Redesigning an antibody Fv against an ABC transporter

The target was an ABC transporter from Alcanivorax hongdengensis, possibly a single domain of it: MDEAERCHRLAILQRGRLMTEGSPEQLKHELPAVPLLVQTPTPRKAQQVIRDLDGVFSSVQIGASLRVLVTEADRQQTIDQALRRAGINASVAPTDANLEDVFVAATHHQQAREGQPS

The starting antibody had these heavy-chain (VH) and light-chain (VL) variable domains: VH: QVQLVESGGVVVQPGGSLRLSCAASGFAFFLPPLHWVRQAPGKGLEWVSLIVDIPNIIHYSDSVKGRFTISRDNSKNSLYLQMNSLRTEDTALYYCAKVTHDRGGDYYFDAWGQGTLVTVSS VL: QSVLTQPPSASGTPGQRVTISCSGSSANIGSYGVNWYQHLPGTAPKLLIYSNNNRASGVPDRFSGSKSGTSASLAISGLQSEDEADYYCAAGLGNYRTVFGGGTKLTVL

Predicted complex (target, then binder):
């Protein structure tokens, strides 16, 4: 079983485990992150600027948007300022958490543990 | 049904060490932030420490920093507080508490344990 | 200033309205929602109010919360004998850190 196949199996098992541990609404409220939506014509450049900012935990590109998980709501200002400083045309706004945010967070956590903890 | 049950509180001498446990059930243990909060006799609630697994965040109050270590074991759904170099002012009822978020990202404790009593005296 | 200020005590007679104040700073109440906990000694603390003015599940509607600037208030209308307890305000301080008020002992006369 190669590494990609093992990671896929672990993600499926983690999603199944999570669904037995709480309702979708409970899981979304237990997520220790604030989701932000970044809309920009240059999402790859924006992601590179955002990924190393303090309090940014995850970013996922969806078309011309980034779905960014941050530790606190005040990171919206930090992200907005960093993008402006880099000359990137973007809007940054809060959005509601969804169940995919929970699964993304759980999958990244599982991969970090399997790949040698820091 | 969310449940948090603390254990391990005993009488211990100053300078001693003690590990507290908090057994959790009824939620995805690794997902929410988890805290220790204490109450000394005749005093108010005092925040002690927190741990967040995703992302990895640990903080301590200044009163315990360098002496206490928060940790967890996801395989046992258990939160721990290792307390070293104990002082008489660490005498308190120790609670574990679970965080939840509203839609705006504000956070608060929605579940608490009953507490475990630590007494530091000679 | 991370410590929230509450009056150490409050009192009222059954049926009265009582308010408990909570004063903080821009770093806590000014930036984060205010929560209120009821605590009967010998029991676990109980969430009453979250995010300034939302009642937790099962909390009677005679409990209400409000926030203005760096101050917050818990109001109890139609005071009842079972409301005798300690009441704590709390707010965030960033990175999930929390600060508490010193607590208010409510006596029902």
């Amino acid at each position: 079983m190669d590494e990609a196949e093992r990671c896929h199996r672990l993600a499926i098992l983690q999603r199944g485990r999570l669904m037995t541990e709480g309702s979708p609404e409970q899981l979304k409220h237990e997520l220790p992150a604030v989701p932000l939506l970044v809309q920009t014509p240059t999402p790859r450049k924006a992601q590179q600027v955002i990924r190393d900012l303090d309090g940014v935990f995850s970013s996922v590109q969806i078309g011309a948007s980034l779905r960014v998980l941050v530790t606190e709501a005040d990171r919206q200002q930090t992200i907005d300022q960093a993008l402006r400083r880099a000359g990137i045309n973007a809007s940054v706004a809060p959005t509601d958490a969804n169940l995919e945010d929970v699964f993304v967070a759980a999958t990244h956590h599982q991969q970090a543990r399997e790949g040698q903890p820091s | 049904q969310v449940q948090l049950v603390e254990s391990g509180g005993v009488v211990v001498q100053p300078g001693g060490s003690l590990r507290l446990s908090c057994a959790a059930s009824g939620f995805a243990f690794f997902l929410p932030p988890l805290h220790w909060v204490r109450q000394a006799p005749g005093k108010g609630l005092e925040w002690v420490s927190l741990i967040v697994d995703i992302p990895n965040i640990i903080h301590y109050s200044d009163s315990v920093k360098g002496r206490f270590t928060i940790s967890r074991d996801n395989s046992k759904n258990s939160l721990y507080l290792q307390m070293n170099s104990l002082r008489t002012e660490d005498t308190a009822l120790y609670y574990c508490a679970k965080v939840t978020h509203d839609r705006g990202g504000d956070y608060y404790f929605d579940a608490w344990g009953q507490g475990t009593l630590v007494t530091v005296s000679s | 200033q991370s410590v929230l200020t509450q009056p150490p005590s409050a009192s009222g007679t059954p049926g009265q309205r009582v308010t408990i104040s909570c004063s903080g700073s821009s770093a806590n109440i000014g930036s984060y929602g205010v929560n209120w906990y009821q605590h009967l000694p010998g029991t676990a603390p109980k969430l009453l109010i979250y995010s300034n003015n939302n009642r937790a599940s099962g909390v009677p509607d005679r409990f209400s919360g409000s926030k203005s600037g760096t101050s917050a208030s818990l109001a109890i209308s139609g005071l009842q004998s079972e409301d005798e307890a300690d009441y704590y305000c709390a707010a965030g301080l960033g990175n999930y850190r929390t600060v508490f008020g010193g607590g208010t002992k409510l006596t029902v006369l």

The site centered on target residues H29 to P35, where a helix ran into a loop and then a strand. Around them lay L18, E21 and Q26, a helical face bearing A105, A106 and H109, and further contacts at F57, T71, E72 and D96. All three heavy-chain complementarity-determining regions (CDRs) reached this surface, along with light-chain CDR-L1 and CDR-L3. Residues are numbered sequentially along each chain.

All structures and binding outcomes were computational predictions, and none was measured. Each variant was built on the template, meaning the best design so far, and compared with it.

Variant 1. Replacing P with A at heavy-chain position 32 gave a score far below the template. This CDR-H1 proline had packed against target E30, and without it no reliable binding pose was predicted. Proline restricts the backbone, so its ring may have shaped the loop as well as supplying a contact. The template was kept.

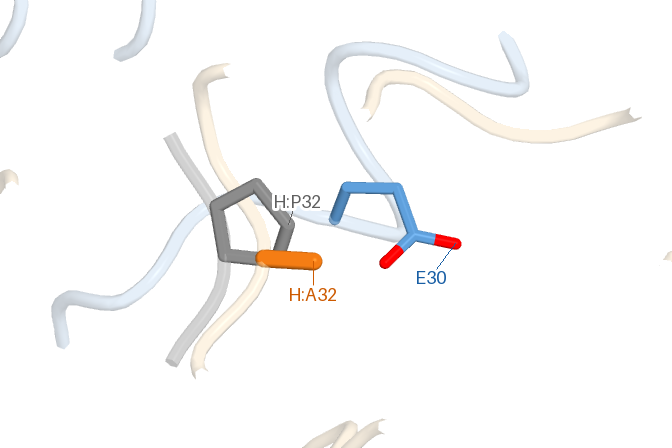
Heavy-chain P to A at position 32 beside target E30, with the old side chain in gray, the new one in orange and the target in blue. The close-ups each come from a single predicted structure, whose polar contacts are dashed; the discussion ignores those that don't recur across predictions.

Variant 2. Two heavy-chain replacements, G to L at position 26 and F to V at position 27, together scored far below the template. In CDR-H1, the backbone of G26 had formed a hydrogen bond with target Q26, while F27 had only grazed target E21, Q26 and E30. The variant could not be placed confidently on the target. Losing either glycine's backbone freedom or the aromatic ring might have disturbed the loop, and both replacements were dropped.

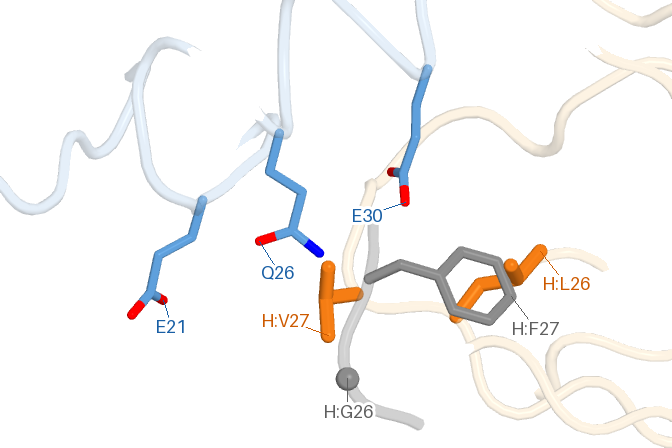
Heavy-chain G to L at position 26 and F to V at position 27, with target E21, Q26 and E30.

Variant 3. With P changed to M at heavy-chain position 55, the design scored above the template. The CDR-H2 proline had rested on target F57 and T71. Methionine kept T71 and lay against target P32 and A33 in place of F57, while heavy-chain I54 also shifted from F57 to P32. A longer, flexible nonpolar side chain probably fitted the central loop better. This became the template.

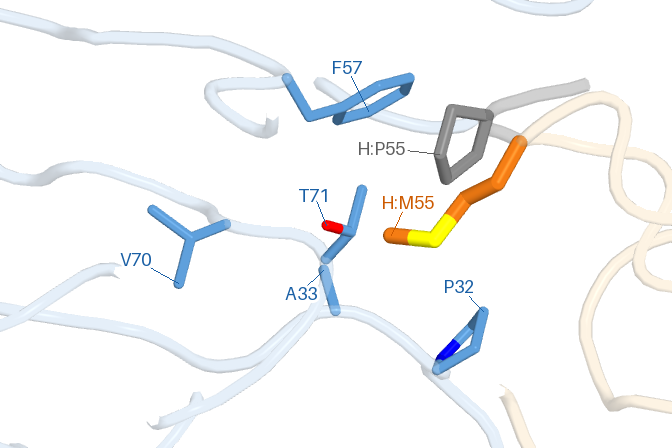
Heavy-chain P to M at position 55, with target P32, A33, F57, V70 and T71.

Variant 4. Changing F to K at heavy-chain position 27 put the score below the template. Where phenylalanine had made only glancing contacts, lysine packed on target E21 and bonded through its backbone to T20 and E21. Elsewhere, heavy-chain F30 moved from target L18 to M19, and heavy-chain D53 gained a salt bridge to target R113. However, heavy-chain I54 and K98 lost their packing on target H109 and E30, respectively. The phenylalanine may have helped position neighboring residues, and it was retained.

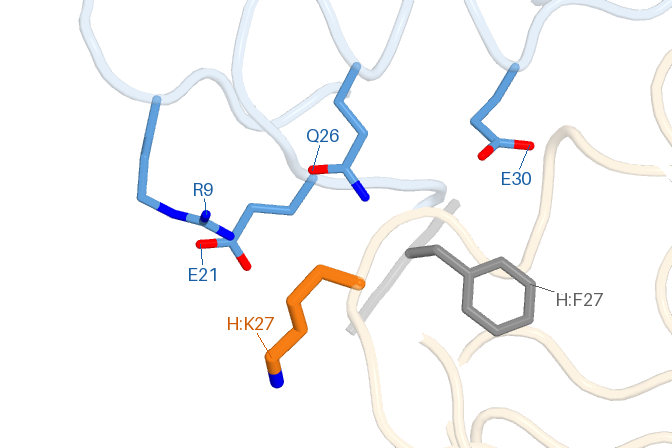
Heavy-chain F to K at position 27, with target R9, E21, Q26 and E30.

Variant 5. The replacement of D with Y at heavy-chain position 53 scored below the template. This CDR-H2 aspartate had both packed against target H109 and formed a hydrogen bond with it, whereas tyrosine kept only the packing. A short carboxylate seemed a better partner for the histidine than a bulky ring, and D53 stayed.

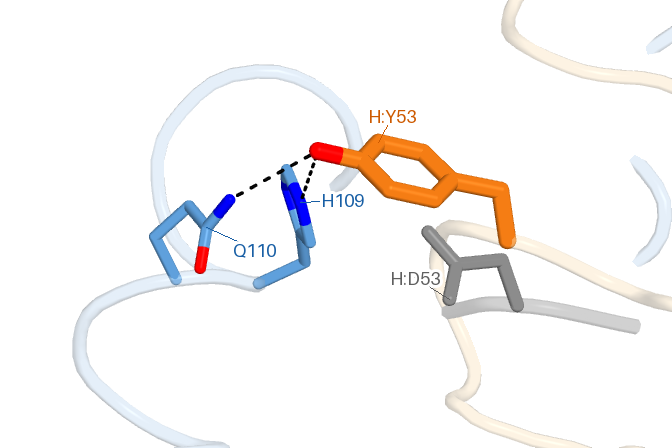
Heavy-chain D to Y at position 53, with target H109 and Q110.

Variant 6. A heavy-chain pair, T to L at position 100 and H to S at position 101, scored above the template. In CDR-H3, leucine exchanged threonine's hydrogen bond to the backbone of target H29 for packing against H29 and E30. Serine preserved the backbone bonds to H29, but lost histidine's side-chain bonds to the backbone of target H29 and L31 and its packing on P32. Covering the nonpolar parts of H29 and E30 may have outweighed these losses, although neither replacement was tested alone. Both were carried forward.

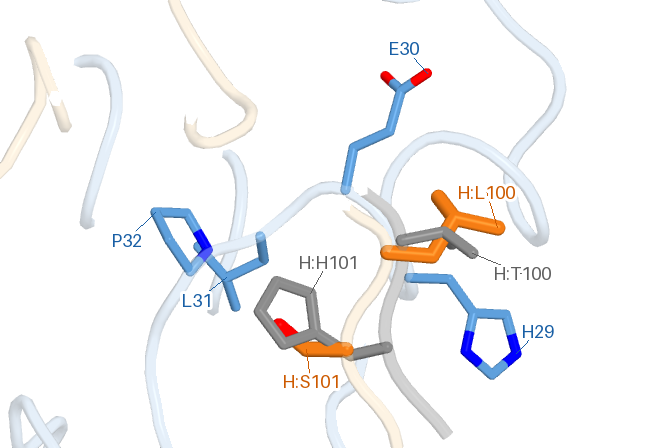
Heavy-chain T to L at position 100 and H to S at position 101, with target H29, E30, L31 and P32.

Variant 7. Changing G to A at light-chain position 33 left the score about level with the template. Neither residue at this CDR-L1 position touched the target consistently. Heavy-chain S101 gained a hydrogen bond to the backbone of target H29, and heavy-chain Y107 reached target P32. Meanwhile, heavy-chain M55 lost target T71, and light-chain Y32 lost its bond to target E72. These shifts may have canceled out, and the template stood.

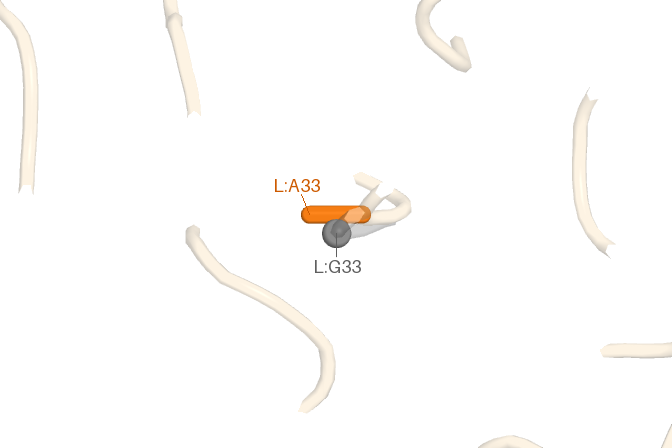
Light-chain G to A at position 33, with no target residue near enough to draw.

Variant 8. This variant combined heavy-chain P to K at position 32, K to R at position 98 and R to S at position 103 with light-chain Y to F at position 96, and it scored far below the template. Heavy-chain P32 and K98 had packed on target E30, K98 also forming a salt bridge with it, and R103 had paired with target D96. Light-chain Y96 had packed on target P32 and bonded to the backbone of P32 and A33, which requires the hydroxyl that phenylalanine lacks. No dependable pose emerged. Given variant 1, losing the proline could have sufficed, so the other replacements could not be judged. None was kept.

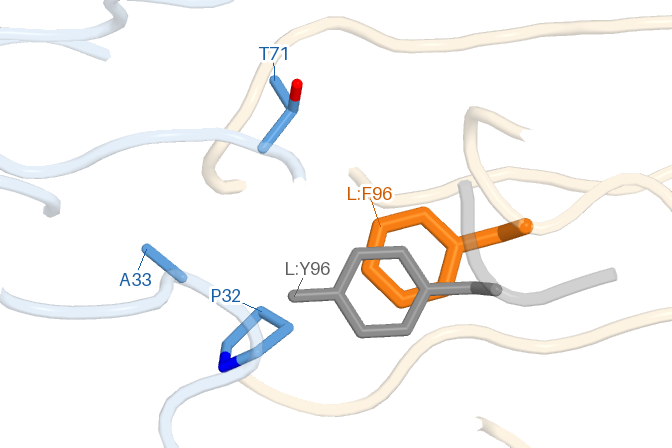
Light-chain Y to F at position 96, with target P32, A33 and T71.

Variant 9. On its own, P to L at heavy-chain position 32 scored far below the template. Leucine offered ample nonpolar surface to replace proline's packing on target E30, yet the complex again could not be modelled with confidence. Since a smaller and a larger side chain had both fared badly, proline's particular geometry seemed the likely requirement. It remained in the template.

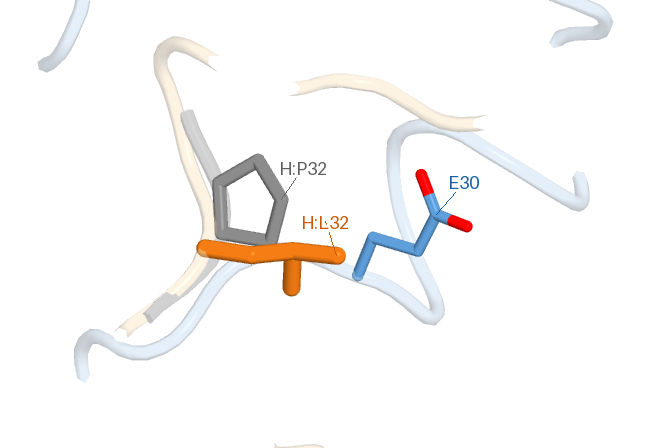
Heavy-chain P to L at position 32, with target E30.

Variant 10. Replacing P with V at heavy-chain position 33 raised the score above the template. Both residues packed on target P32, so the contact changes lay elsewhere. Heavy-chain L31 reached target V102, and heavy-chain S101 gained hydrogen bonds to the backbone of target H29 and L31. Heavy-chain I54 and M55 lost target A105 and P32, respectively. Valine may have let CDR-H1 settle differently while preserving a compact nonpolar contact. It was adopted.

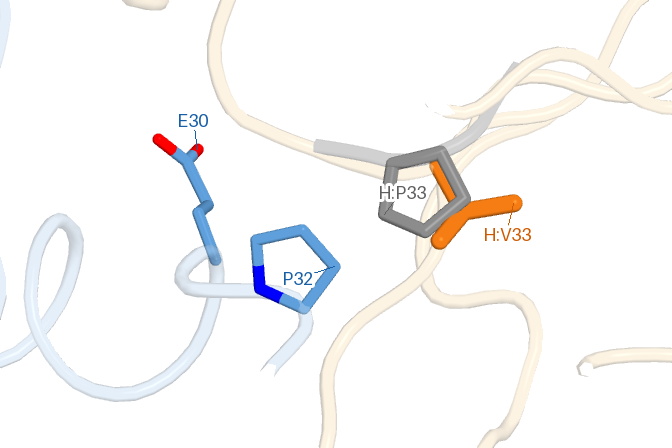
Heavy-chain P to V at position 33, with target E30 and P32.

Variant 11. Heavy-chain G to V at position 105, together with light-chain N to R at position 95, scored much the same as the template. In CDR-H3, glycine had brushed target V34, and valine made no lasting contact. In CDR-L3, arginine kept asparagine's bond to target E72, which came from the backbone and so needed no particular side chain. Heavy-chain S101 lost its side-chain bonds to the backbone of target H29 and L31, and heavy-chain R103 lost one to target P94, at no evident net cost. The template was unchanged.

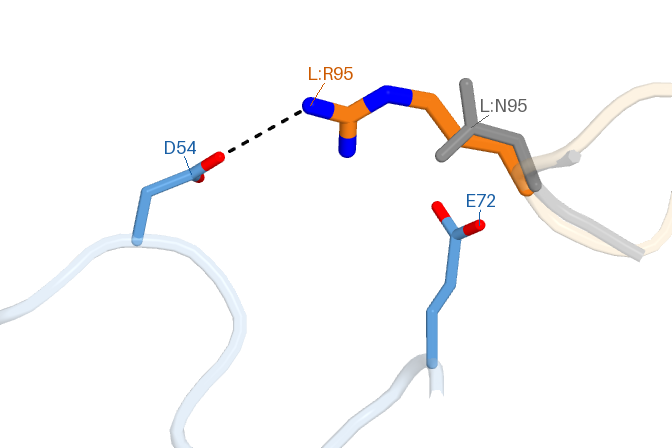
Light-chain N to R at position 95, with target D54 and E72.

Variant 12. Heavy-chain V to T at position 99, S to H at position 101 and R to S at position 103, combined with light-chain L to G at position 93, scored above the template. Heavy-chain V99 had skimmed target H29 and E30, while T99 made no stable contact, and neither did either residue at light-chain position 93. The restored H101 kept the backbone bond to target H29 and traded serine's side-chain bonds for packing on target P32. R103 had formed a salt bridge with target D96, packed on T95 and D96, and bonded to the backbone of P94. Serine instead packed on P35 and D96 and bonded to the backbone of A97. A closer fit of CDR-H3 may have compensated for the lost salt bridge, but no single replacement could be credited. All four entered the template.

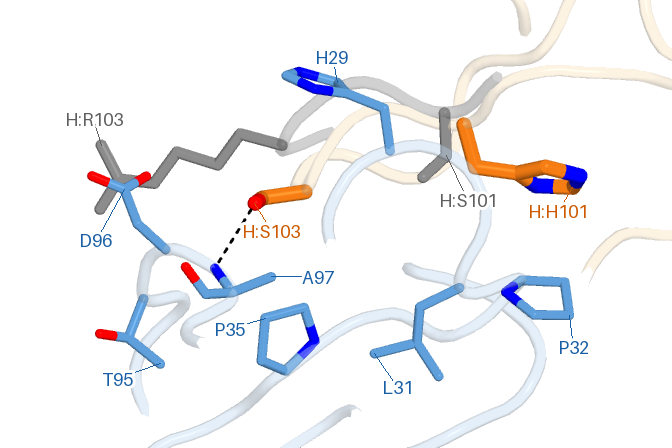
Heavy-chain S to H at position 101 and R to S at position 103, with target H29, L31, P32, P35, T95, D96 and A97.

Variant 13. Pairing heavy-chain D to F at position 53 with light-chain Y to L at position 96 produced a score below the template. Phenylalanine packed on target H109 and R113, and backbone bonds from heavy-chain positions 53 and 54 replaced aspartate's side-chain bond to H109. Leucine lost tyrosine's hydrogen bond to the backbone of target P32 and most of its packing on P32 and T71. Heavy-chain F30 also lost target H109, and heavy-chain S103 lost target P35 and A97. Each replacement removed a polar side-chain interaction, so either could have contributed. Both were discarded.

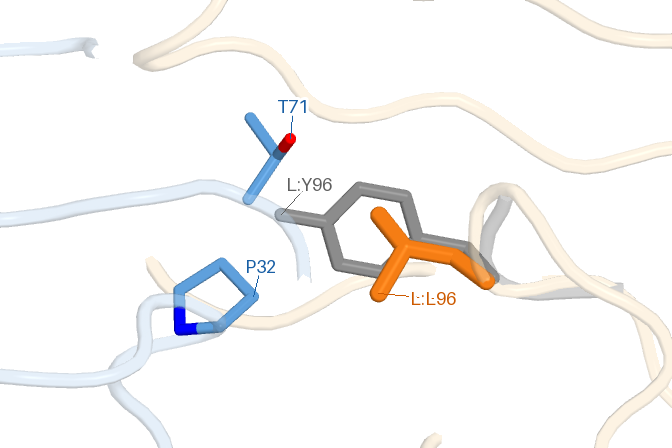
Light-chain Y to L at position 96, with target P32 and T71.

Variant 14. When F was changed to W at heavy-chain position 27, the score fell below the template. Tryptophan touched the target as lightly as phenylalanine had, now at R9, E21 and Q26. Heavy-chain G26 lost its bond to target Q26, and heavy-chain F30 slid from target L18 to M19 and T20, while heavy-chain D53 gained a salt bridge to target R113. The similar shift in variant 4 suggested that F27 helped hold CDR-H1 in register, and it was kept.

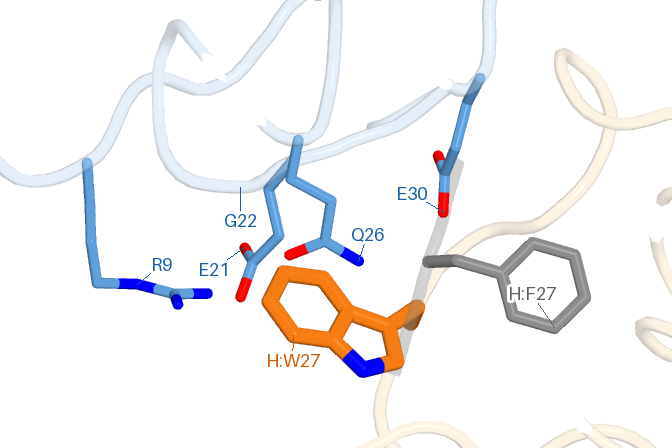
Heavy-chain F to W at position 27, with target R9, E21, G22, Q26 and E30.

Variant 15. The replacement of N with G at heavy-chain position 56 scored about even with the template. Neither residue at this CDR-H2 position made persistent contact with the target, which probably explained the tolerance. The template was retained.

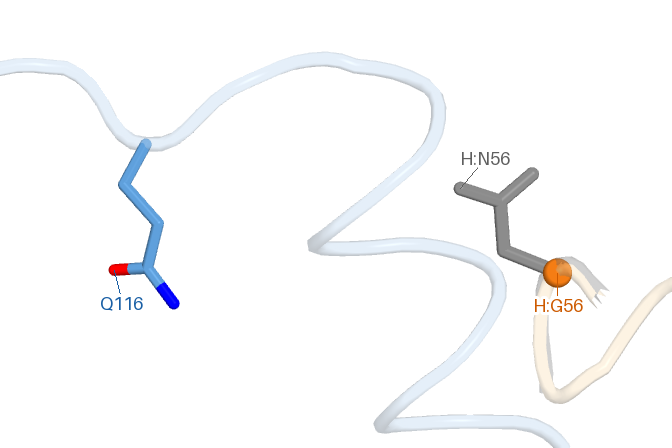
Heavy-chain N to G at position 56, with target Q116.

The best design was variant 12, which scored far above the starting antibody and had a confidently predicted interface. It carried heavy-chain V33, M55, T99, L100 and S103 and light-chain G93, with heavy-chain position 101 back at its original histidine.

Its sequences were: VH: QVQLVESGGVVVQPGGSLRLSCAASGFAFFLPVLHWVRQAPGKGLEWVSLIVDIMNIIHYSDSVKGRFTISRDNSKNSLYLQMNSLRTEDTALYYCAKTLHDSGGDYYFDAWGQGTLVTVSS VL: QSVLTQPPSASGTPGQRVTISCSGSSANIGSYGVNWYQHLPGTAPKLLIYSNNNRASGVPDRFSGSKSGTSASLAISGLQSEDEADYYCAAGGGNYRTVFGGGTKLTVL

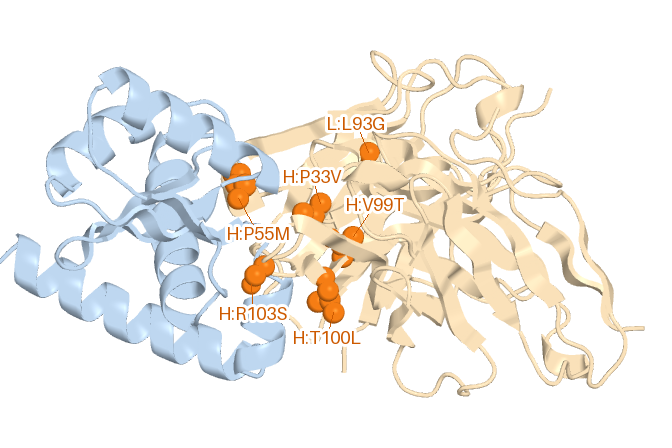
The final complex, with the target in pale blue, the antibody in pale orange and side chains that differ from the start as orange spheres.

The predictions favored a binder that surrounded target H29 to A33 with closely fitting side chains. Target P32 was covered by heavy-chain V33, V52, I54 and H101 and by light-chain Y96, whose hydroxyl also reached its backbone. Target E30 was met by heavy-chain L31, P32 and L100, with K98 supplying a positive charge. Toward the edges, the preferred design had a flexible nonpolar residue at heavy-chain position 55 for target A33, F57 and T71, and aspartate at position 53 for target H109. It also had a small polar residue at heavy-chain position 103 near target P35 and A97, although this benefit was never isolated.

The predictions argued most strongly against replacing heavy-chain P32. They also disfavored replacing heavy-chain F27, despite its slight contact, and putting an aromatic ring at heavy-chain position 53. Variants that altered heavy-chain G26 or light-chain Y96 scored lower too, though always alongside other replacements. Changes at heavy-chain positions 56 and 105 and light-chain positions 33 and 95, where the side chains did little at the interface, brought no predicted gain.